Designing a minibinder against a tRNA sulfurtransferase

The target is a partial sequence, possibly a single domain, of the tRNA sulfurtransferase from Candidatus Erwinia haradaeae. The site is mostly helical, a patch of nonpolar side chains with charged residues around it. All structures and binding effects here are model predictions, so experiments might show something different.

The target sequence is: MPYIHQTVLYNDKKIKEIKNITNVKAYGPQYVVLDIRAPDEQKQHPLSLDNMLVKSLPFYKLSSQFSTLDQKKYYLLYCEHGIMSRLQTILLNEKGFKNVQAYRSTKK

The starting binder, 84 residues long, is: SEALRRERRRLEEEFRKERVEYYERMLERMKRRARRRGIDVEEAEREIEKLIELLKNEKVKSGEDMIAIDKALDEKFEEVMSAL

The predicted pose of the binder on its target:
Amino acid sequence: MPYIHQTVLYNDKKIKEIKNITNVKAYGPQYVVLDIRAPDEQKQHPLSLDNMLVKSLPFYKLSSQFSTLDQKKYYLLYCEHGIMSRLQTILLNEKGFKNVQAYRSTKK
Amino acid sequence: SEALRRERRRLEEEFRKERVEYYERMLERMKRRARRRGIDVEEAEREIEKLIELLKNEKVKSGEDMIAIDKALDEKFEEVMSAL
Repeated sequence: MPYIHQTVLYNDKKIKEIKNITNVKAYGPQYVVLDIRAPDEQKQHPLSLDNMLVKSLPFYKLSSQFSTLDQKKYYLLYCEHGIMSRLQTILLNEKGFKNVQAYRSTKK
Repeated sequence: SEALRRERRRLEEEFRKERVEYYERMLERMKRRARRRGIDVEEAEREIEKLIELLKNEKVKSGEDMIAIDKALDEKFEEVMSAL
């Protein structure tokens, strides 16, 4: 079994804590993983997920280009350690986008 | 949203540390490859070191500013490494 498990805990004070989601099996086709790593990182360590659409959108393009994405879909931001994806989620939330969540794959 | 601003600042600091470590490793990788191939990268090394020092500077606190420096580093590394 691949290295995904559920570690996301949402508290009732959603503003205080941003968490990575780690289990994507329950998400339907309206969810898209955005690989937000810099292009060089994507080349060195390609991300492949069996049952999820993965699109590239480097983190430095998110501010200007997130609104051009299909807003009926929900985006899971991927980076290797979950730090950049959580920061970007906060920044996008501050711009009013709610269809976004940080995602981190778990590996040994 | 004082709690959100605190969490943002914490993540910005962790982001800075992670990216500095990453680019310092990339710089060493670039220098090793250049040495093996006898290619002079001294000017690129100086430019990359300047950008890394900007990223280390705690006065650069906006997440957007750090992201802009990261973009410049990534683009510079891609340019140089493709030529090695």

On the binder's first helix, Leu11 and Phe15 lie against the target's Met84, Arg86 and Leu87. Arg8 and Arg19 form salt bridges with target Glu94 and Glu41 respectively. From the third helix, Ile67, Asp70 and Lys71 meet target Phe59 and Tyr60. Each new design is made from the best one so far, called the working design, which at first is this starting binder.

Binding after changing leucine 11 to tyrosine is predicted to be far worse than that of the working design. Leu11 rests against target Arg86 and Leu87, whereas the variant cannot be placed reliably on the target. A large, rigid ring with a polar tip probably fits this spot poorly.

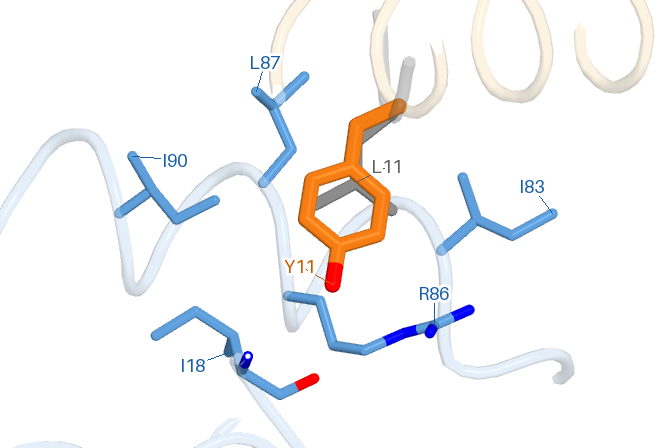
Leucine 11 to tyrosine is overlaid on the earlier pose, with the old side chain gray, the new one orange and target residues, including Arg86 and Leu87, blue. The close-ups each come from a single predicted structure, whose polar contacts are dashed; the text counts only contacts that most of the models share.

Once glutamate 12 is changed to aspartate and tyrosine 22 to serine, the binder is expected to hold the target far more loosely. Glu12 touches target Leu87, while Tyr22 hydrogen bonds to target Asp40 and leans on Glu41. The variant has no dependable pose. Shorter side chains may fall out of reach, though either change could be responsible.

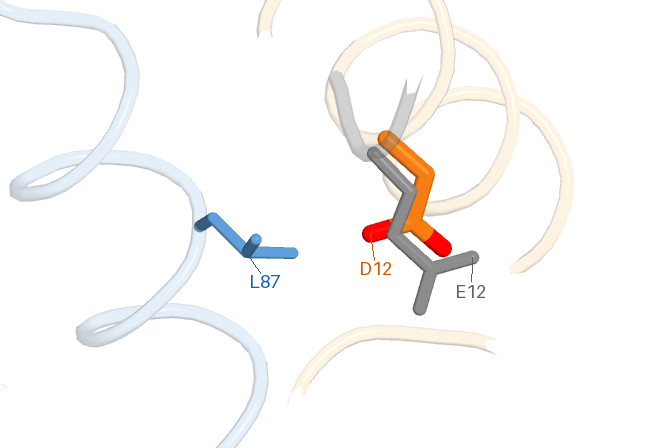
Glutamate 12 to aspartate is shown beside target Leu87.

The arginine 29 to asparagine mutant is predicted to bind about as well as the working design. Arg29 only grazes target Gln44, and Asn29 makes no lasting contact, so there seems little to lose. The change is not kept.

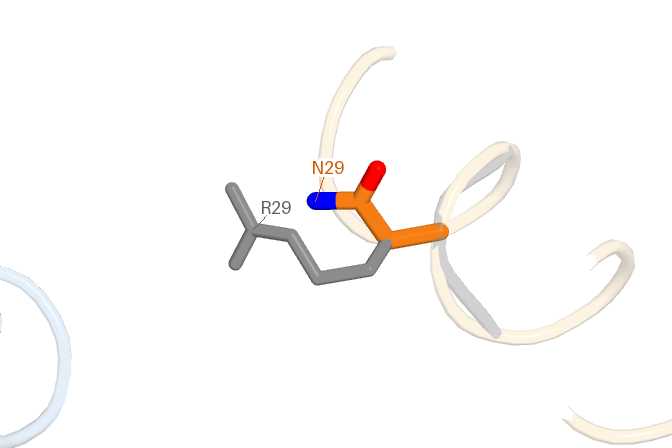
Arginine 29 to asparagine is shown with the old binder overlaid on the new pose and no target residue close enough to draw.

Predicted affinity after changing tyrosine 22 to asparagine and lysine 71 to valine stands far below that of the working design. The original residues meet separate regions, target Asp40 and Glu41 for Tyr22 and target Tyr60 for Lys71. No reliable pose emerges. Losing the binder's tyrosine is again a suspect, but its effect is not isolated.

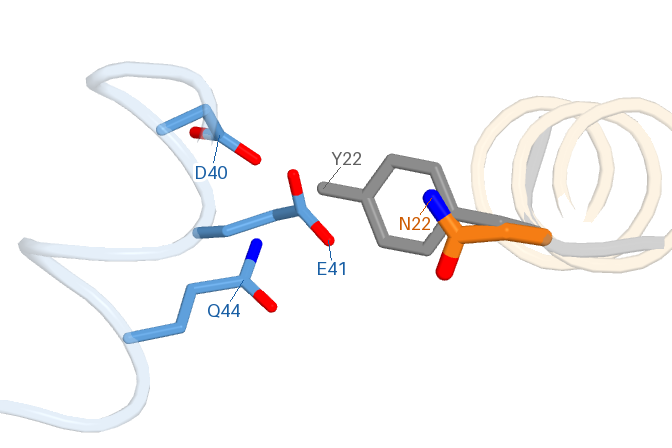
Tyrosine 22 to asparagine is overlaid on the earlier pose near target Asp40, Glu41 and Gln44.

Changing glutamate 18 to arginine yields a binder predicted to be looser. Glu18 lies against target His81 and hydrogen bonds to it, while the variant's placement is uncertain. A carboxylate accepts hydrogen bonds, and the longer, positive arginine mainly donates them, so it may be a poorer partner here.

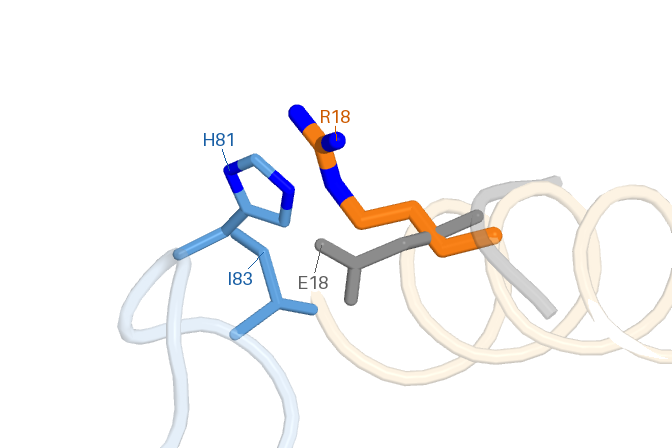
Glutamate 18 to arginine is shown with target His81 and Ile83.

Modelled binding after changing arginine 19 to glutamine and tyrosine 22 to histidine is worse than that of the working design. Arg19 pairs with target Glu41 and touches Met84, and Tyr22 engages the same acidic edge. Neutral glutamine cannot form that salt bridge, which may contribute, but the variant has no trustworthy pose to inspect.

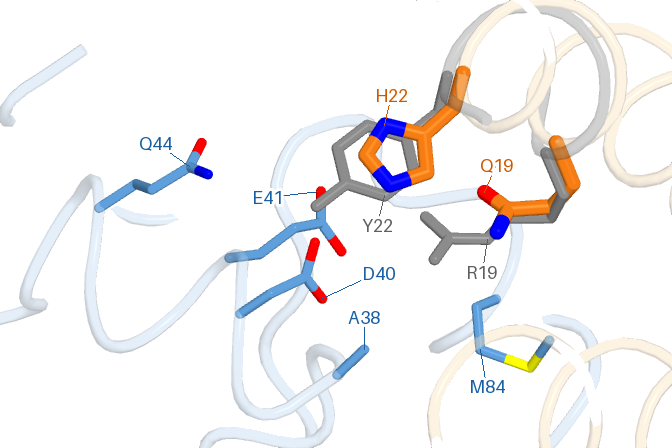
Arginine 19 to glutamine and tyrosine 22 to histidine appear near target Asp40, Glu41 and Met84.

Once phenylalanine 15 is changed to methionine and aspartate 70 to isoleucine, the binder is predicted to bind more tightly. Position 15 still meets target Met84 and Leu87, and position 70 still meets target Phe59. Elsewhere, Glu18 settles against target Ile83, though near the like charge of Glu41, and Arg29 against target Gln44. Isoleucine plausibly suits an aromatic neighbour better than a carboxylate does, but neither change is tested alone. Both enter the working design.

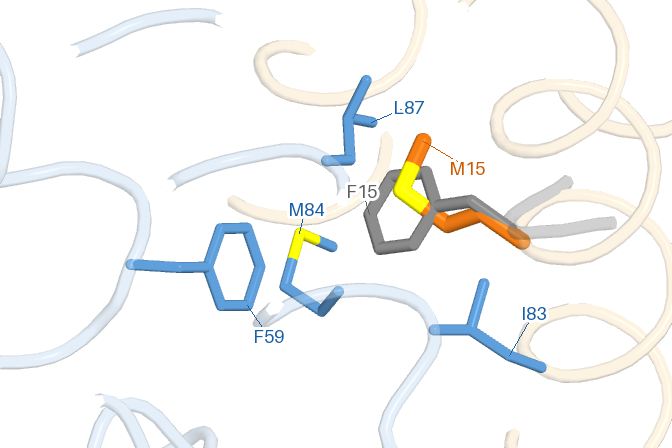
Phenylalanine 15 to methionine is shown among target Phe59, Ile83, Met84 and Leu87.

The mutant with leucine 11 to tryptophan and glutamate 18 to serine is expected to bind less avidly than this new working design. Trp11 keeps leucine's current partners, target Ile83, Arg86 and Leu87, and adds Ile90. Ser18 loses target His81 and only brushes Ile83. The binder shifts, and Tyr22, Met26 and Arg29 lose contacts with target Asp40 and Glu41. Gains at one end of a helix can evidently come with losses at the other.

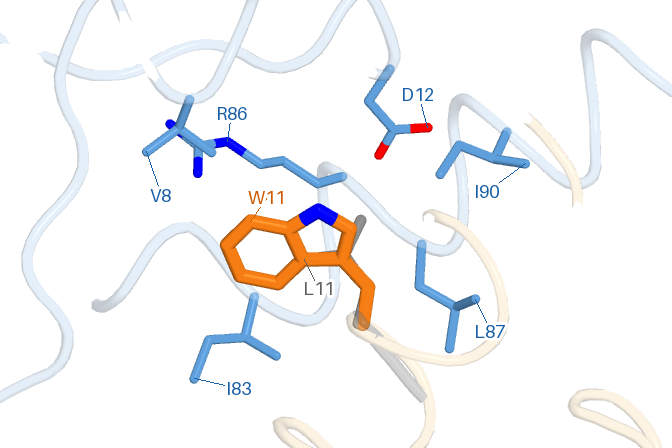
Leucine 11 to tryptophan is shown near target Ile83, Arg86, Leu87 and Ile90, with the old binder overlaid on the new pose.

Computed affinity after changing leucine 11 to glutamine and arginine 29 to tyrosine stands far below that of the working design. One change puts a polar amide into a largely nonpolar contact. The other removes the charge with which Arg29 now pairs with target Asp40. Either could matter, and no convincing pose is found.

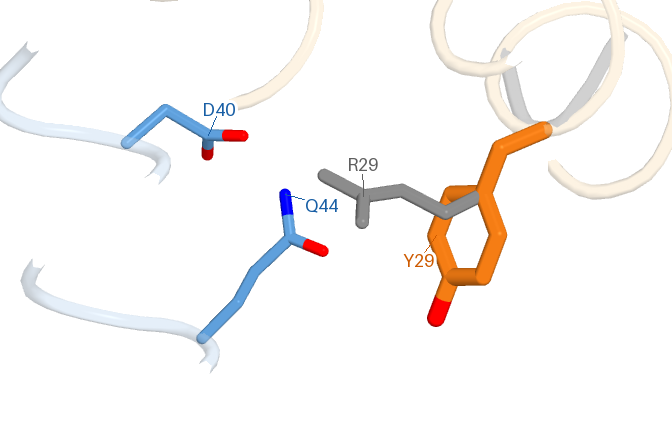
Arginine 29 to tyrosine is overlaid on the earlier pose beside target Asp40 and Gln44.

Changing aspartate 74 to glutamate yields a binder predicted to be far tighter. Both residues lie against target Tyr60, but glutamate carries the same charge one methylene further out. Arg8 gains contact with target Ile90 and Arg19 with target Met84, while Glu18 leaves target His81 and Arg29 leaves target Gln44. The extra reach may let the binder seat better, though the contacts hardly explain so large a gain. Glu74 is carried forward.

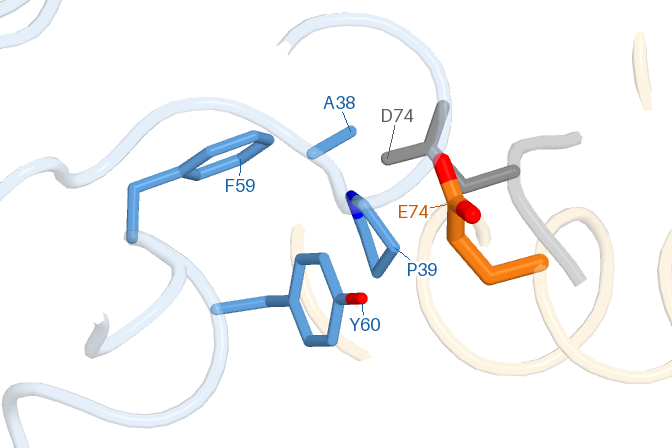
Aspartate 74 to glutamate is shown with target Ala38, Pro39, Phe59 and Tyr60.

Predicted binding after changing arginine 10 to asparagine and methionine 15 to valine is on par with that of the working design. Asn10 removes a positive charge near target Arg86 and makes no stable contact itself. Val15 keeps target Met84 and Leu87 and adds Ile83. A smaller nonpolar residue appears acceptable in this pairing, but neither change is kept.

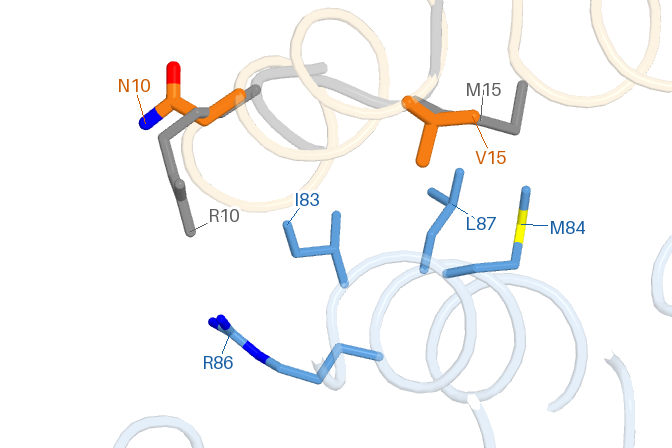
Arginine 10 to asparagine and methionine 15 to valine appear with target Ile83, Met84, Arg86 and Leu87.

Once glutamate 74 is changed to arginine, the binder is expected to bind far more loosely. Arg74 stays against target Tyr60, adds a hydrogen bond to it and reaches Ala38. Yet the binder moves, separating Leu11 from target Ile83 and Arg19 from target Met84. The local gains apparently fail to make up for the disturbance across the interface.

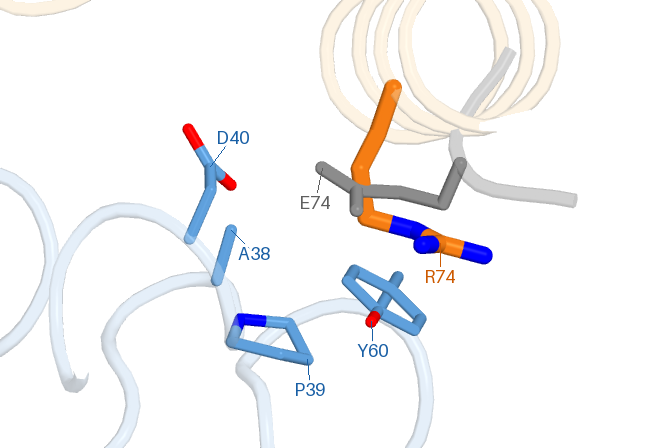
Glutamate 74 to arginine is shown with target Ala38, Pro39, Asp40 and Tyr60.

The glutamate 74 to lysine mutant is predicted to bind far less avidly than the working design. Lys74 also hydrogen bonds to target Tyr60, the pose again shifts, and the same Leu11 and Arg19 contacts disappear, along with that of Met26 on target Asp40. Since both positive residues behave alike, charge probably matters here as well as length.

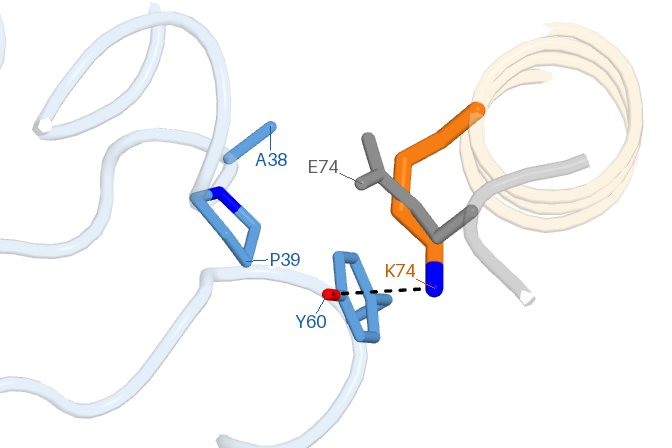
Glutamate 74 to lysine is shown with target Ala38, Pro39 and Tyr60.

Modelled affinity after changing leucine 11 to asparagine and arginine 29 to lysine stands far below that of the working design. The variant has no reliable placement. Lysine retains the charge that pairs with target Asp40, whereas asparagine gives up leucine's nonpolar surface against target Ile83, Arg86 and Leu87. Position 11 is thus the likelier cause, though this is an inference.

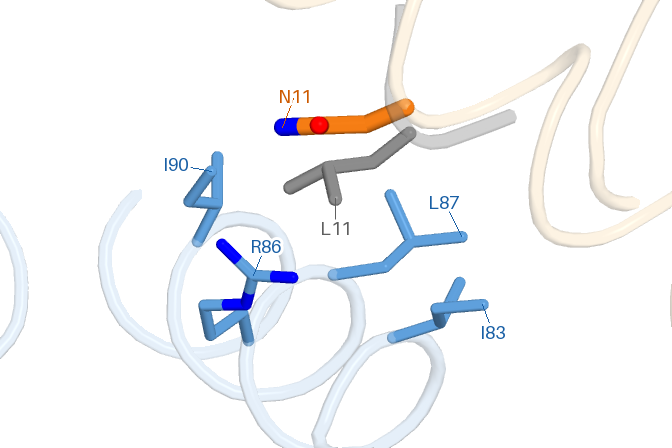
Leucine 11 to asparagine is overlaid on the earlier pose near target Ile83, Arg86, Leu87 and Ile90.

Changing glutamate 14 to leucine and methionine 15 to tyrosine yields a binder expected to be far looser. Leu14 touches target Ile83 as glutamate does. Tyr15 keeps target Met84 but trades Leu87 for Phe59 and Ile83. Further along, Arg19 loses target Met84 and Met26 loses target Asp40. Placing a hydroxyl among nonpolar residues may be costly, although Leu14 could share the blame.

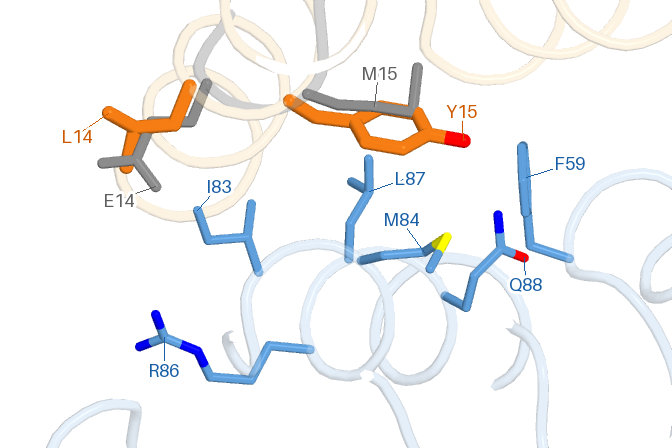
Glutamate 14 to leucine and methionine 15 to tyrosine appear near target Phe59, Ile83, Met84 and Leu87.

Binding after changing glycine 63 to alanine and lysine 71 to isoleucine is predicted to be better than that of the working design. Gly63 has no persistent partner, but the methyl group of Ala63 reaches target Leu87. Ile71 takes over lysine's contact with target Tyr60. Alanine also favors a helix more than glycine does, and isoleucine offers the ring an uncharged surface, so either may help. Both join the working design.

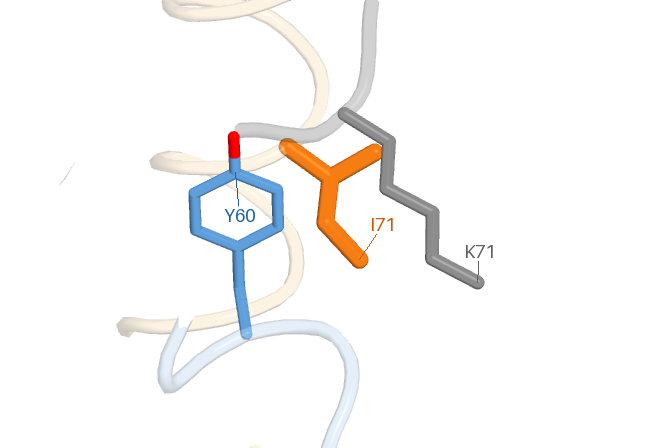
Lysine 71 to isoleucine is shown beside target Tyr60.

Once methionine 15 is changed to tyrosine and glutamate 18 to lysine, the binder is predicted to bind far more loosely. Tyr15 keeps target Met84 and Leu87 and gains Phe59, which the binder's Arg19 loses. Lys18 still touches target Ile83 and removes the like charge near Glu41. These contacts do not account for the drop, though tyrosine at 15 and a positive residue at 18 each appear in earlier setbacks.

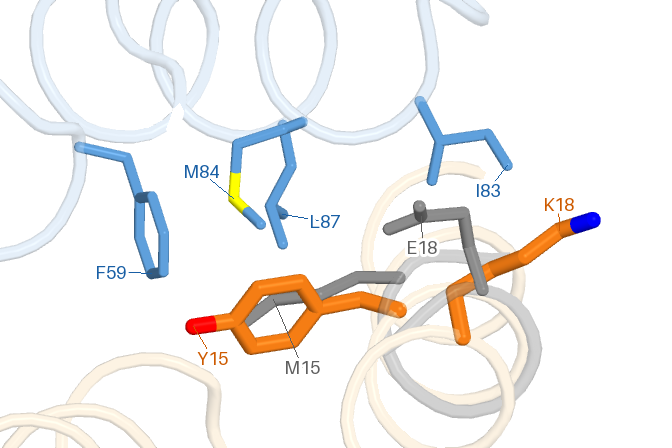
Methionine 15 to tyrosine and glutamate 18 to lysine appear with target Phe59, Ile83, Met84 and Leu87.

The mutant with methionine 15 to phenylalanine and methionine 26 to lysine is expected to bind much as the working design does. Phe15 keeps target Met84 and Leu87 and adds Phe59. Lys26 turns a packing contact with target Asp40 into a salt bridge, while Arg29 loses its own bridge to that residue. A ring is tolerated at 15, suggesting that any trouble with tyrosine lies in its hydroxyl. Neither change is kept.

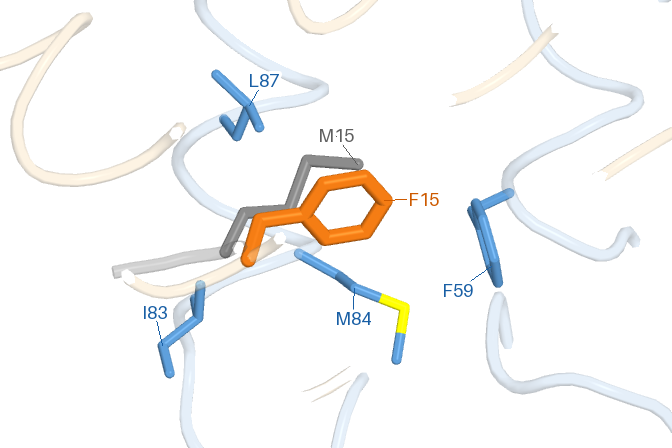
Methionine 15 to phenylalanine is shown among target Phe59, Ile83, Met84 and Leu87.

The best design overall carries phenylalanine 15 to methionine, glycine 63 to alanine, aspartate 70 to isoleucine, lysine 71 to isoleucine and aspartate 74 to glutamate. It is predicted to bind far better than the start, and its interface is modelled with confidence.

Its sequence is: SEALRRERRRLEEEMRKERVEYYERMLERMKRRARRRGIDVEEAEREIEKLIELLKNEKVKSAEDMIAIIIALEEKFEEVMSAL

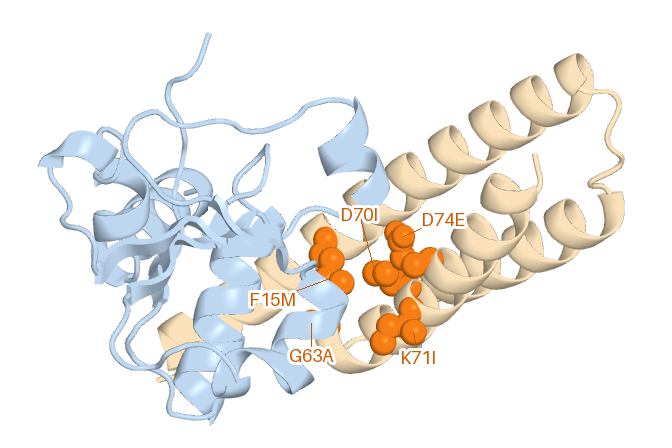
The final complex shows the target in pale blue, the binder in pale orange and side chains that differ from the start as orange spheres.

For this target, the predictions favor a nonpolar centre on the binder's first helix, facing target Ile83, Met84 and Leu87. That means leucine at 11 and methionine at 15, where valine and phenylalanine also seem acceptable. Around it, the best design keeps Arg8 for target Glu94, and Arg19, Tyr22 and Arg29 for the target's acidic Asp40 and Glu41, though Arg29 appears replaceable.

On the third helix, they favor alanine at 63 near target Leu87 and isoleucines at 70 and 71, alongside Ile67, over target Phe59 and Tyr60, although those changes are only tested in pairs. The clearest single gain comes from glutamate at 74, beside target Tyr60. The predictions argue against positive residues at 74, arginine at 18 and tyrosine at 11. Less directly, from paired changes, they discourage other bulky or polar residues at 11, tyrosine at 15 and the loss of Tyr22.